Substitutions in a minibinder against quinol monooxygenase YgiN

The target was quinol monooxygenase YgiN from Rhodanobacteraceae.

Target sequence: MDHRPITVLAFPTVAPDWHDRFLQAFDALARHTLAEPGCLSFQLHAHATDAGRFVVHEVFADKAALDAHTAAPHTREFIDFINITGSTLSCQPWYRLDLPA

Starting binder sequence: MSREEIIKRLRSFKPIYKEVMKDPGKKPDKGYVKELKTILKYLQKEIKEKGLENDEEVMDALTAAFRILREIFEKSSGSKNPYAWLKFFQN

Predicted complex (target, then binder):
């Protein structure tokens, strides 16, 4: 089994009328996600200049941990929020490269 | 389209769900699922353009219709992965 940590970068784009409710929905998602045994990090960042753009920097212990997060009810609820509000989301998995100093 | 027509069309997803899902072994036609997506996207656009995103009855109906389409998509695709659903709806 591949036990490498997996980084996920997710990029929400949120309509202005939904910004406050998005932050509330993300807070709920993050609280449940950080309670997952395999979640190592789950952080929201706002784009420096475009108020509707965000990045979620996520780290999971391995593929099994990412799969558990993907299957979780709180993840489905957040994806439903994205679609219902007309927002968009893309995400991709990555492996961190530990380059020598 | 009037507020009442929007609600009526959103609520029509419930009898559609019952008909499409009545045979547990039959996968819904993928072309039909795409047609339902087109309808729901149109209604979502109408809701936004008419300023109805703070209307509780409209948004409850929209939420119910979205959940119905997701379940139909999941049966048609064989996937419960929420990112497969997300990609389907966004495209």
């Amino acid at each position: 089994m591949d036990h490498r940590p997996i980084t996920v970068l997710a990029f929400p784009t949120v309509a202005p009328d939904w910004h406050d409710r998005f932050l509330q929905a993300f807070d709920a998602l993050a609280r449940h996600t950080l309670a997952e045994p395999g979640c190592l990090s789950f952080q929201l960042h706002a784009h420096a200049t475009d108020a509707g753009r965000f990045v979620v920097h996520e780290v999971f212990a391995d593929k099994a941990a990412l799969d558990a997060h993907t299957a979780a009810p709180h993840t489905r609820e957040f994806i439903d929020f994205i679609n219902i509000t007309g927002s968009t989301l893309s995400c991709q998995p990555w492996y961190r490269l530990d380059l020598p100093a | 389209m009037s507020r009442e027509e929007i609600i009526k069309r959103l609520r029509s997803f419930k009898p559609i769900y019952k008909e499409v899902m009545k045979d547990p072994g039959k996968k819904p036609d993928k072309g039909y699922v795409k047609e339902l997506k087109t309808i729901l996207k149109y209604l979502q656009k109408e809701i936004k353009e008419k300023g109805l995103e703070n209307d509780e009855e409209v948004m409850d109906a929209l939420t119910a219709a979205f959940r119905i389409l997701r379940e139909i998509f999941e049966k048609s695709s064989g996937s419960k992965n929420p990112y497969a659903w997300l990609k389907f709806f966004q495209n």

Every structure and binding outcome described here came from computational prediction rather than measurement.

The first mutant carried Q44M, in helix 2, which was predicted to render the binder far less potent than the starting design, the initial template. Binder Gln44 had hydrogen-bonded to the backbone of target Asn83 and Ile84, whereas methionine only rested against Ile84. Binder Gln90 also lost its hydrogen bond to the backbone of target Leu89. These losses together may have explained the cost in this template, which was retained.

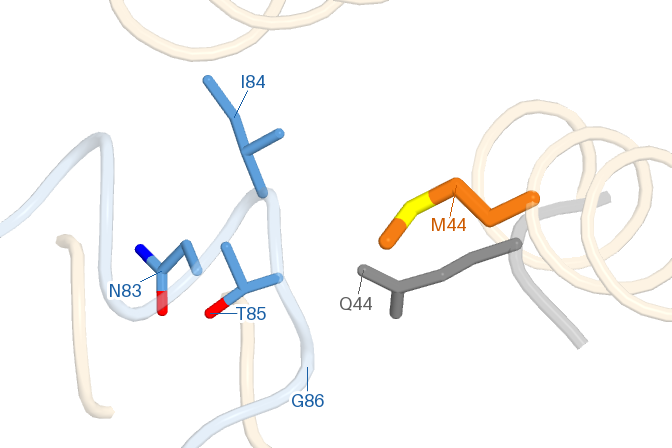
Q44M beside target Asn83 and Ile84, with the old side chain in gray, the new one in orange and target residues in blue. The close-ups each come from a single predicted structure, whose polar contacts are dashed; the discussion ignores those that don't recur across predictions.

Relative to the template, E53G, Y83E and F89L together made a much poorer predicted binder. The original side chains had touched target Trp18 (from Glu53), Thr70, Thr75, Ile79 and Cys91 (from Tyr83), and Asn83 (from Phe89). The mutant could not be placed reliably on the target, and no single substitution could be blamed.

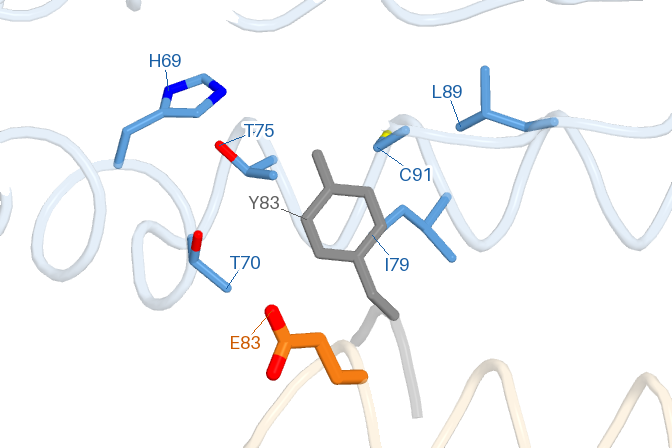
Y83E with target Thr70, Thr75, Ile79 and Cys91.

Computationally, the mutant carrying E53M, F66M and L86A bound more favorably than the template, and replaced it. In a binder loop, Met53 removed a negative charge near target Asp17, lay against Asp17 and Trp18, and hydrogen-bonded through its backbone to Arg21, although the bond to Trp18 was lost. In helix 3, Met66 kept contact with target Asn83 and Ile84 and added Asp80. In helix 4, Ala86 only grazed target Ile79 and Asn83, where leucine had packed against Ile79 and Leu89. Binder Arg67 and Glu74 gained salt bridges to target Glu77 and Arg76, respectively. Better charge matching plausibly helped, but the contributions could not be separated.

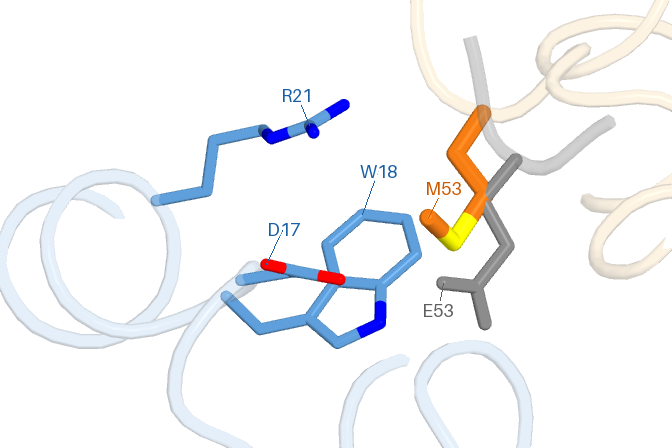
E53M with target Asp17, Trp18 and Arg21.

R70K, in helix 3, amounted to a large predicted setback. Lysine preserved the salt bridge to target Asp80 but lost arginine's packing against target Arg76, while remaining near that like charge. Binder Leu62, Met66 and Arg67 also lost contacts, though others appeared elsewhere. The flat guanidinium group of arginine can stack against another arginine, which may have suited it to this site.

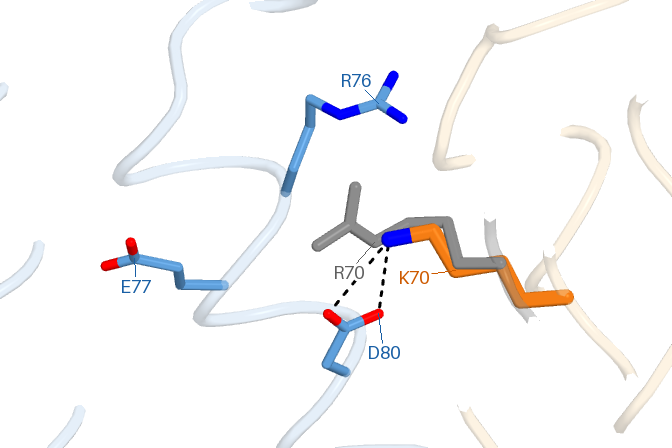
R70K with target Arg76, Glu77 and Asp80.

For Q90N, in helix 4, the computed binding outlook was negative. Binder Gln90 had lain against target Thr88, and the shorter asparagine instead hydrogen-bonded to target Asn83. The new bond apparently did not make up for that packing, or for the loss of the binder's Arg67 salt bridge and its Tyr83 contact with target Leu89.

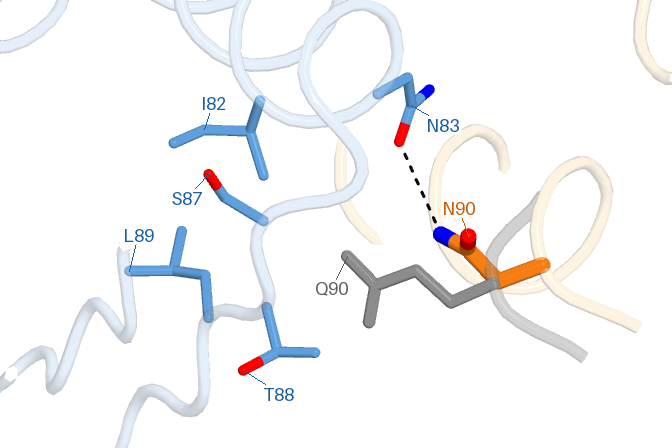
Q90N with target Asn83, Thr88 and Leu89.

M66E was evaluated next, and the prediction was strongly unfavorable. Glutamate kept methionine's contacts with target Asp80, Asn83 and Ile84 and added a hydrogen bond to Asn83, but it brought a negative charge close to Asp80. Binder Glu74 lost its salt bridge, and binder Arg67 switched from target Glu77 to Asp80. Charge repulsion probably outweighed the added bond.

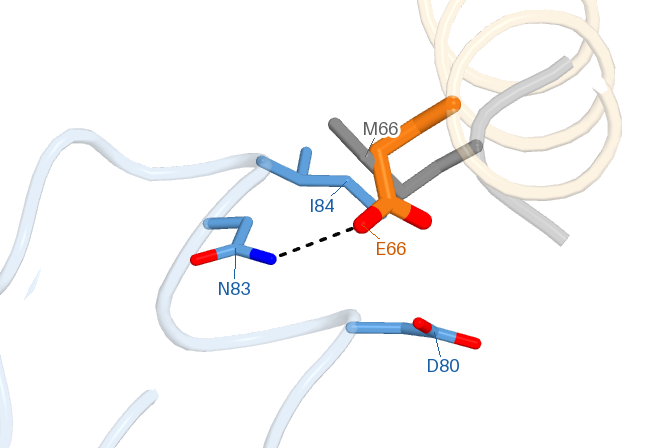
M66E with target Asp80, Asn83 and Ile84.

F89M, in helix 4, was predicted to render the binder more potent, and was carried into the template. Both side chains lay against target Asn83, so the differences arose elsewhere. Binder Tyr83 gained contact with target Thr70, binder Trp85 reached target Asn83, and binder Gln90 recovered its bond to the backbone of target Leu89. The binder's Arg67 and Glu74 salt bridges were lost, as was its Met66 contact with target Asp80. Flexible methionine may have let helix 4 settle more comfortably than the ring had.

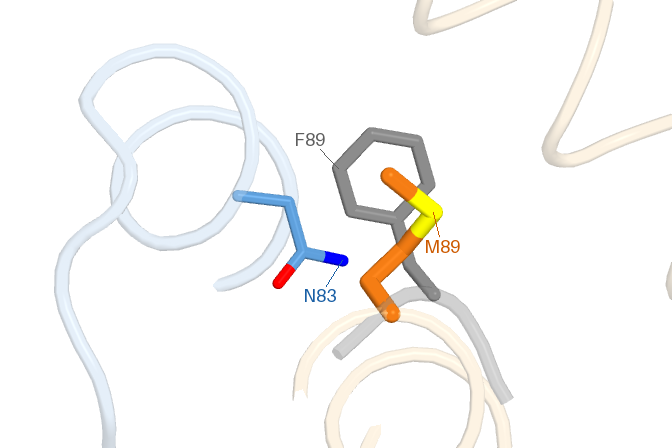
F89M with target Asn83.

Relative to this template, Q44T made a poorer predicted binder. Threonine touched target Ile84 but lacked glutamine's hydrogen bonds to the target backbone. Although some contacts formed elsewhere, binder Asn54, Thr63 and Pro82 lost theirs with target Arg21, Ile84 and Ile79, respectively. The cost may therefore have reflected a wider shift of the interface.

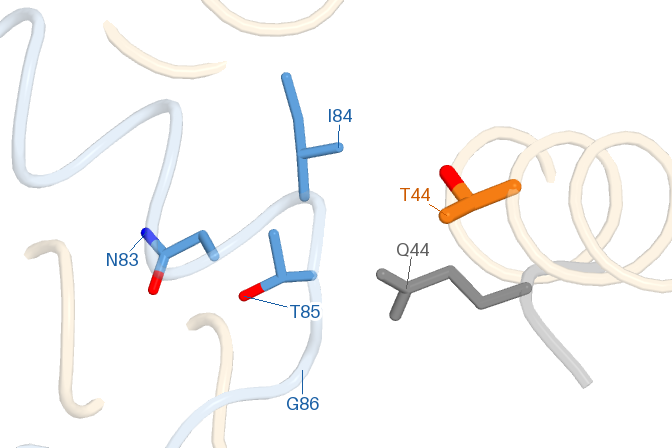
Q44T with target Asn83, Ile84, Thr85 and Gly86.

Computationally, the A86T mutant bound far less favorably than the template. Like alanine, threonine only brushed target Ile79 and Asn83, and it added a marginal contact with Leu89. Binder Trp85 parted from target Asn83, while binder Glu74 regained its salt bridge. These contacts did not explain so large an effect, although a beta-branched residue may have sat poorly in helix 4.

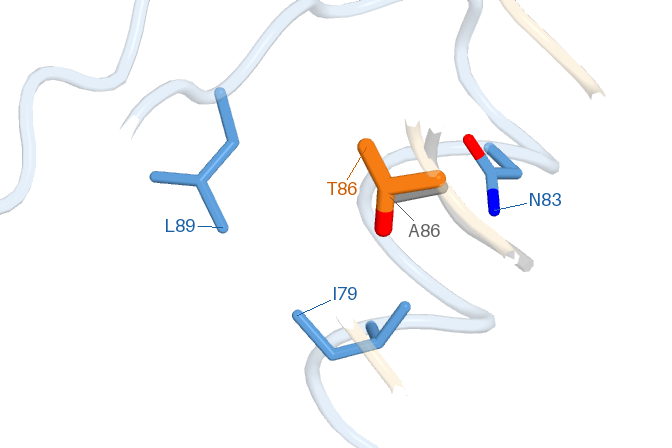
A86T with target Ile79, Asn83 and Leu89.

The combination of L62F, R70K and Y83Q was a large predicted setback, and yielded no dependable bound structure. In the template, binder Leu62 had touched target Ile84, binder Arg70 had paired with target Asp80, and binder Tyr83 had covered target Thr70, Ile79, Leu89 and Cys91. R70K had already been costly alone, so the effects of the other substitutions remained unknown.

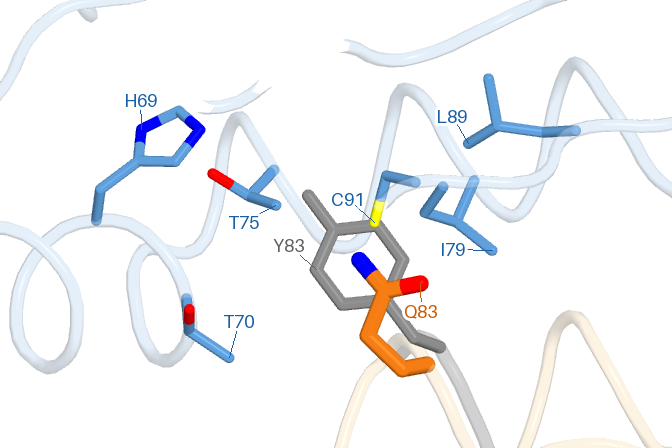
Y83Q, laid onto the earlier design's pose, with target Thr70, Ile79, Leu89 and Cys91.

For P82A, in helix 4, the computed binding outlook was positive, and the mutant became the template. Proline had rested on target Thr70 and Ile79. Alanine contacted target Thr70, Thr75 and Arg76 and formed a backbone-to-backbone hydrogen bond with Thr70, plausibly because it has the amide hydrogen that proline lacks. Binder Glu74 again paired with target Arg76, and binder Met66 again reached target Asp80, although binder Tyr83 and Trp85 gave up some packing.

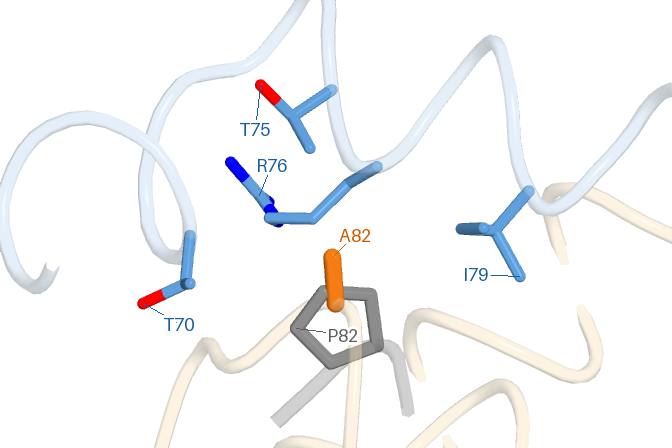
P82A with target Thr70, Thr75, Arg76 and Ile79.

M66E, E74K and A82T were evaluated together, and the prediction was strongly unfavorable. No trustworthy placement emerged, leaving only the old contacts as a guide. M66E, already costly alone, would have put an acid beside target Asp80, E74K reversed the charge that had paired with target Arg76, and A82T enlarged the residue against target Thr70. Any of these could have contributed.

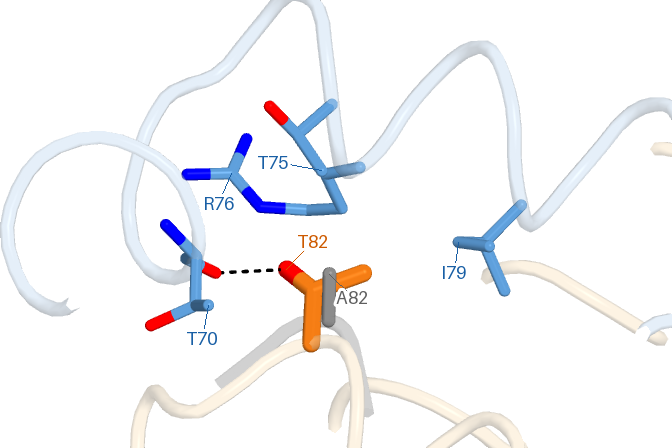
A82T with target Thr70, Thr75, Arg76 and Ile79.

A86G was predicted to leave the binder about as potent as the template, and was not adopted. Binder Ala86 by then packed against target Ile79, whereas glycine only skimmed Ile79 and Asn83. No other contacts changed, suggesting that the methyl group contributed little.

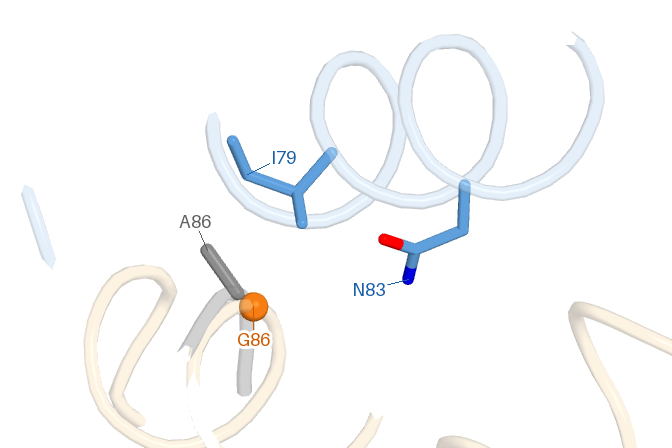
A86G with target Ile79 and Asn83.

Relative to the template, M53Q made an equivalent predicted binder, and methionine was kept. Glutamine gave up the packing against target Asp17 and Trp18 but preserved the hydrogen bond from its own backbone to target Arg21. Side-chain packing at this loop position thus appeared dispensable.

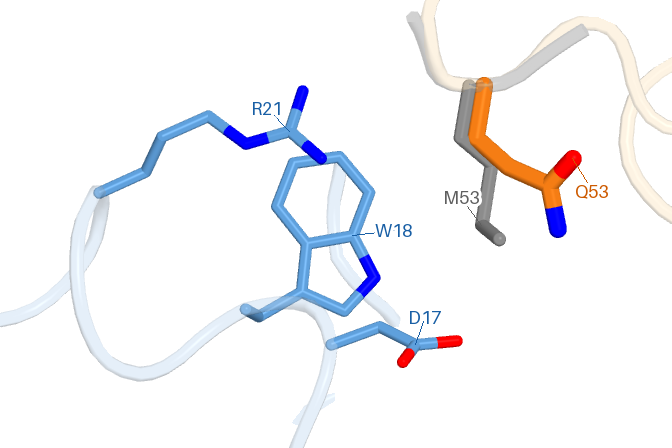
M53Q with target Asp17, Trp18 and Arg21.

Computationally, the K80Q mutant bound comparably to the template and was not carried forward. Lys80, in a binder loop, had lain against target Arg76 despite their like charges. Glutamine kept the contact without the charge, so the repulsion had probably been minor.

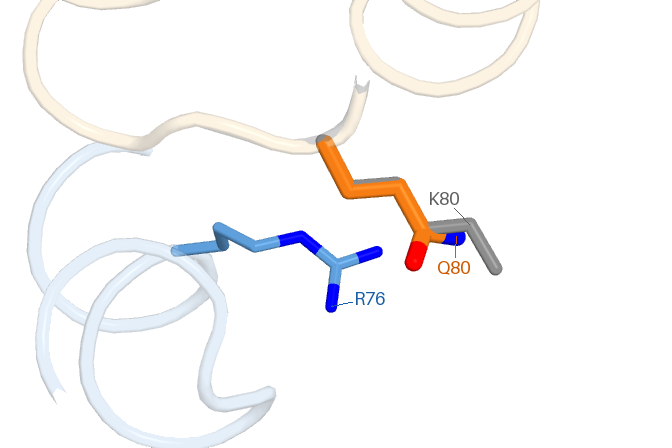
K80Q with target Arg76.

Q44L amounted to a neutral change in the predictions, and glutamine stayed. Leucine exchanged the hydrogen bonds to the target backbone for packing against Ile84, which binder Thr63 no longer touched. Binder Lys48 gained a hydrogen bond to the backbone of target Thr85, possibly supplying compensation that the earlier methionine and threonine mutants had lacked.

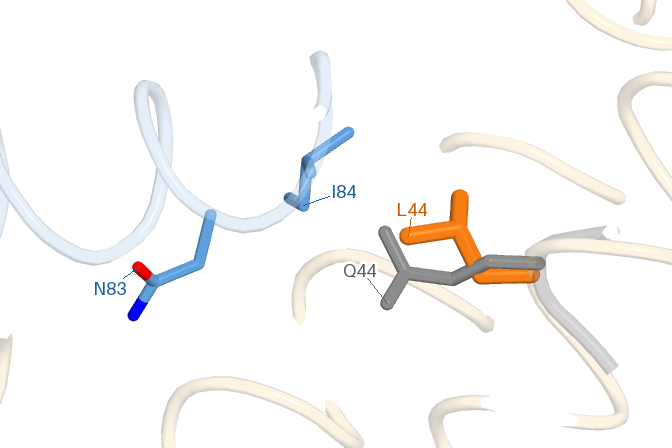
Q44L with target Asn83 and Ile84.

For M89L, the computed binding outlook was negative. Leucine contacted target Asn83 just as methionine had, and the only loss was the distant bond between the backbone of binder Met53 and target Arg21. The local contacts offered no explanation, though methionine's advantage over both leucine and phenylalanine suggested a preference for an unbranched, flexible chain.

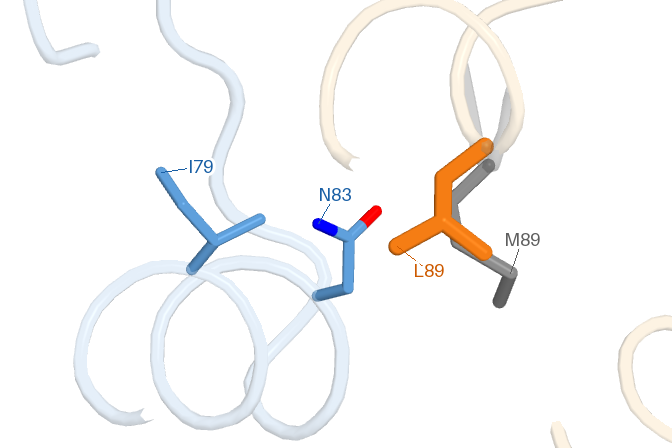
M89L with target Ile79 and Asn83.

Q44M, N54Y and K80I were evaluated together, and the prediction was neutral, leaving the template unchanged. Binder Met44 traded hydrogen bonds for packing against target Ile84, which binder Thr63 ceased to touch. Binder Tyr54 leaned on target Arg21 instead of hydrogen-bonding to it, and bonded to the backbone of Asp17. Binder Ile80 removed a like charge while touching target Ala71 and Arg76. Q44M had been costly alone, so its companions or the newer template may have absorbed the penalty.

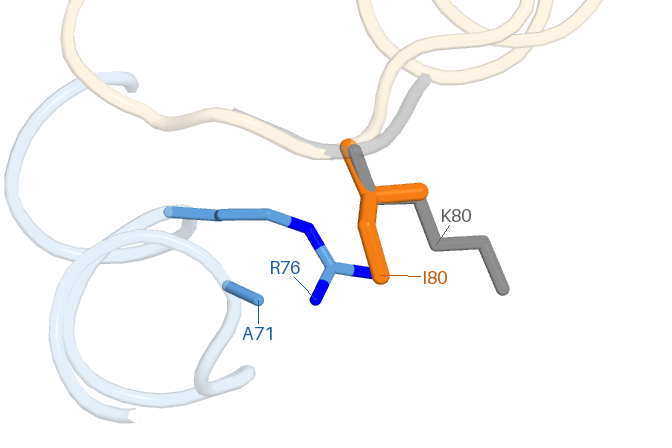
K80I with target Ala71 and Arg76.

The best design overall carried E53M, F66M, P82A, L86A and F89M. It was predicted to bind far better than the starting design, and its interface was modelled with confidence.

Final binder sequence: MSREEIIKRLRSFKPIYKEVMKDPGKKPDKGYVKELKTILKYLQKEIKEKGLMNDEEVMDALTAAMRILREIFEKSSGSKNAYAWAKFMQN

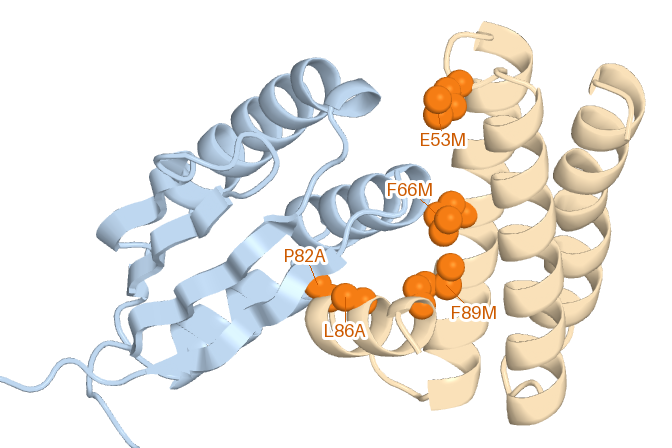
The whole final complex, with the target in pale blue, the binder in pale orange and side chains that differ from the start as orange spheres.

The predictions favored a binder whose helices 3 and 4 covered the target helix bearing Arg76, Ile79, Asp80, Asn83 and Ile84. On binder helix 3, they favored arginine at position 70 against target Asp80 and methionine over glutamate at 66, with Glu74 pairing with target Arg76. On helix 4, they favored alanine at 82 with its backbone bond to target Thr70, alanine or glycine over threonine at 86, methionine at 89 and glutamine at 90. Binder Tyr83 and Trp85 added aromatic contacts, though neither was tested alone.

Toward the other end of the site, uncharged methionine or glutamine served equally at binder position 53, beside target Asp17. Position 44 accepted glutamine or leucine, whereas threonine fared worse and methionine depended on context. The predictions argued against an acid at binder position 66, lysine at 70, proline at 82, threonine at 86, leucine or phenylalanine at 89, and asparagine at 90.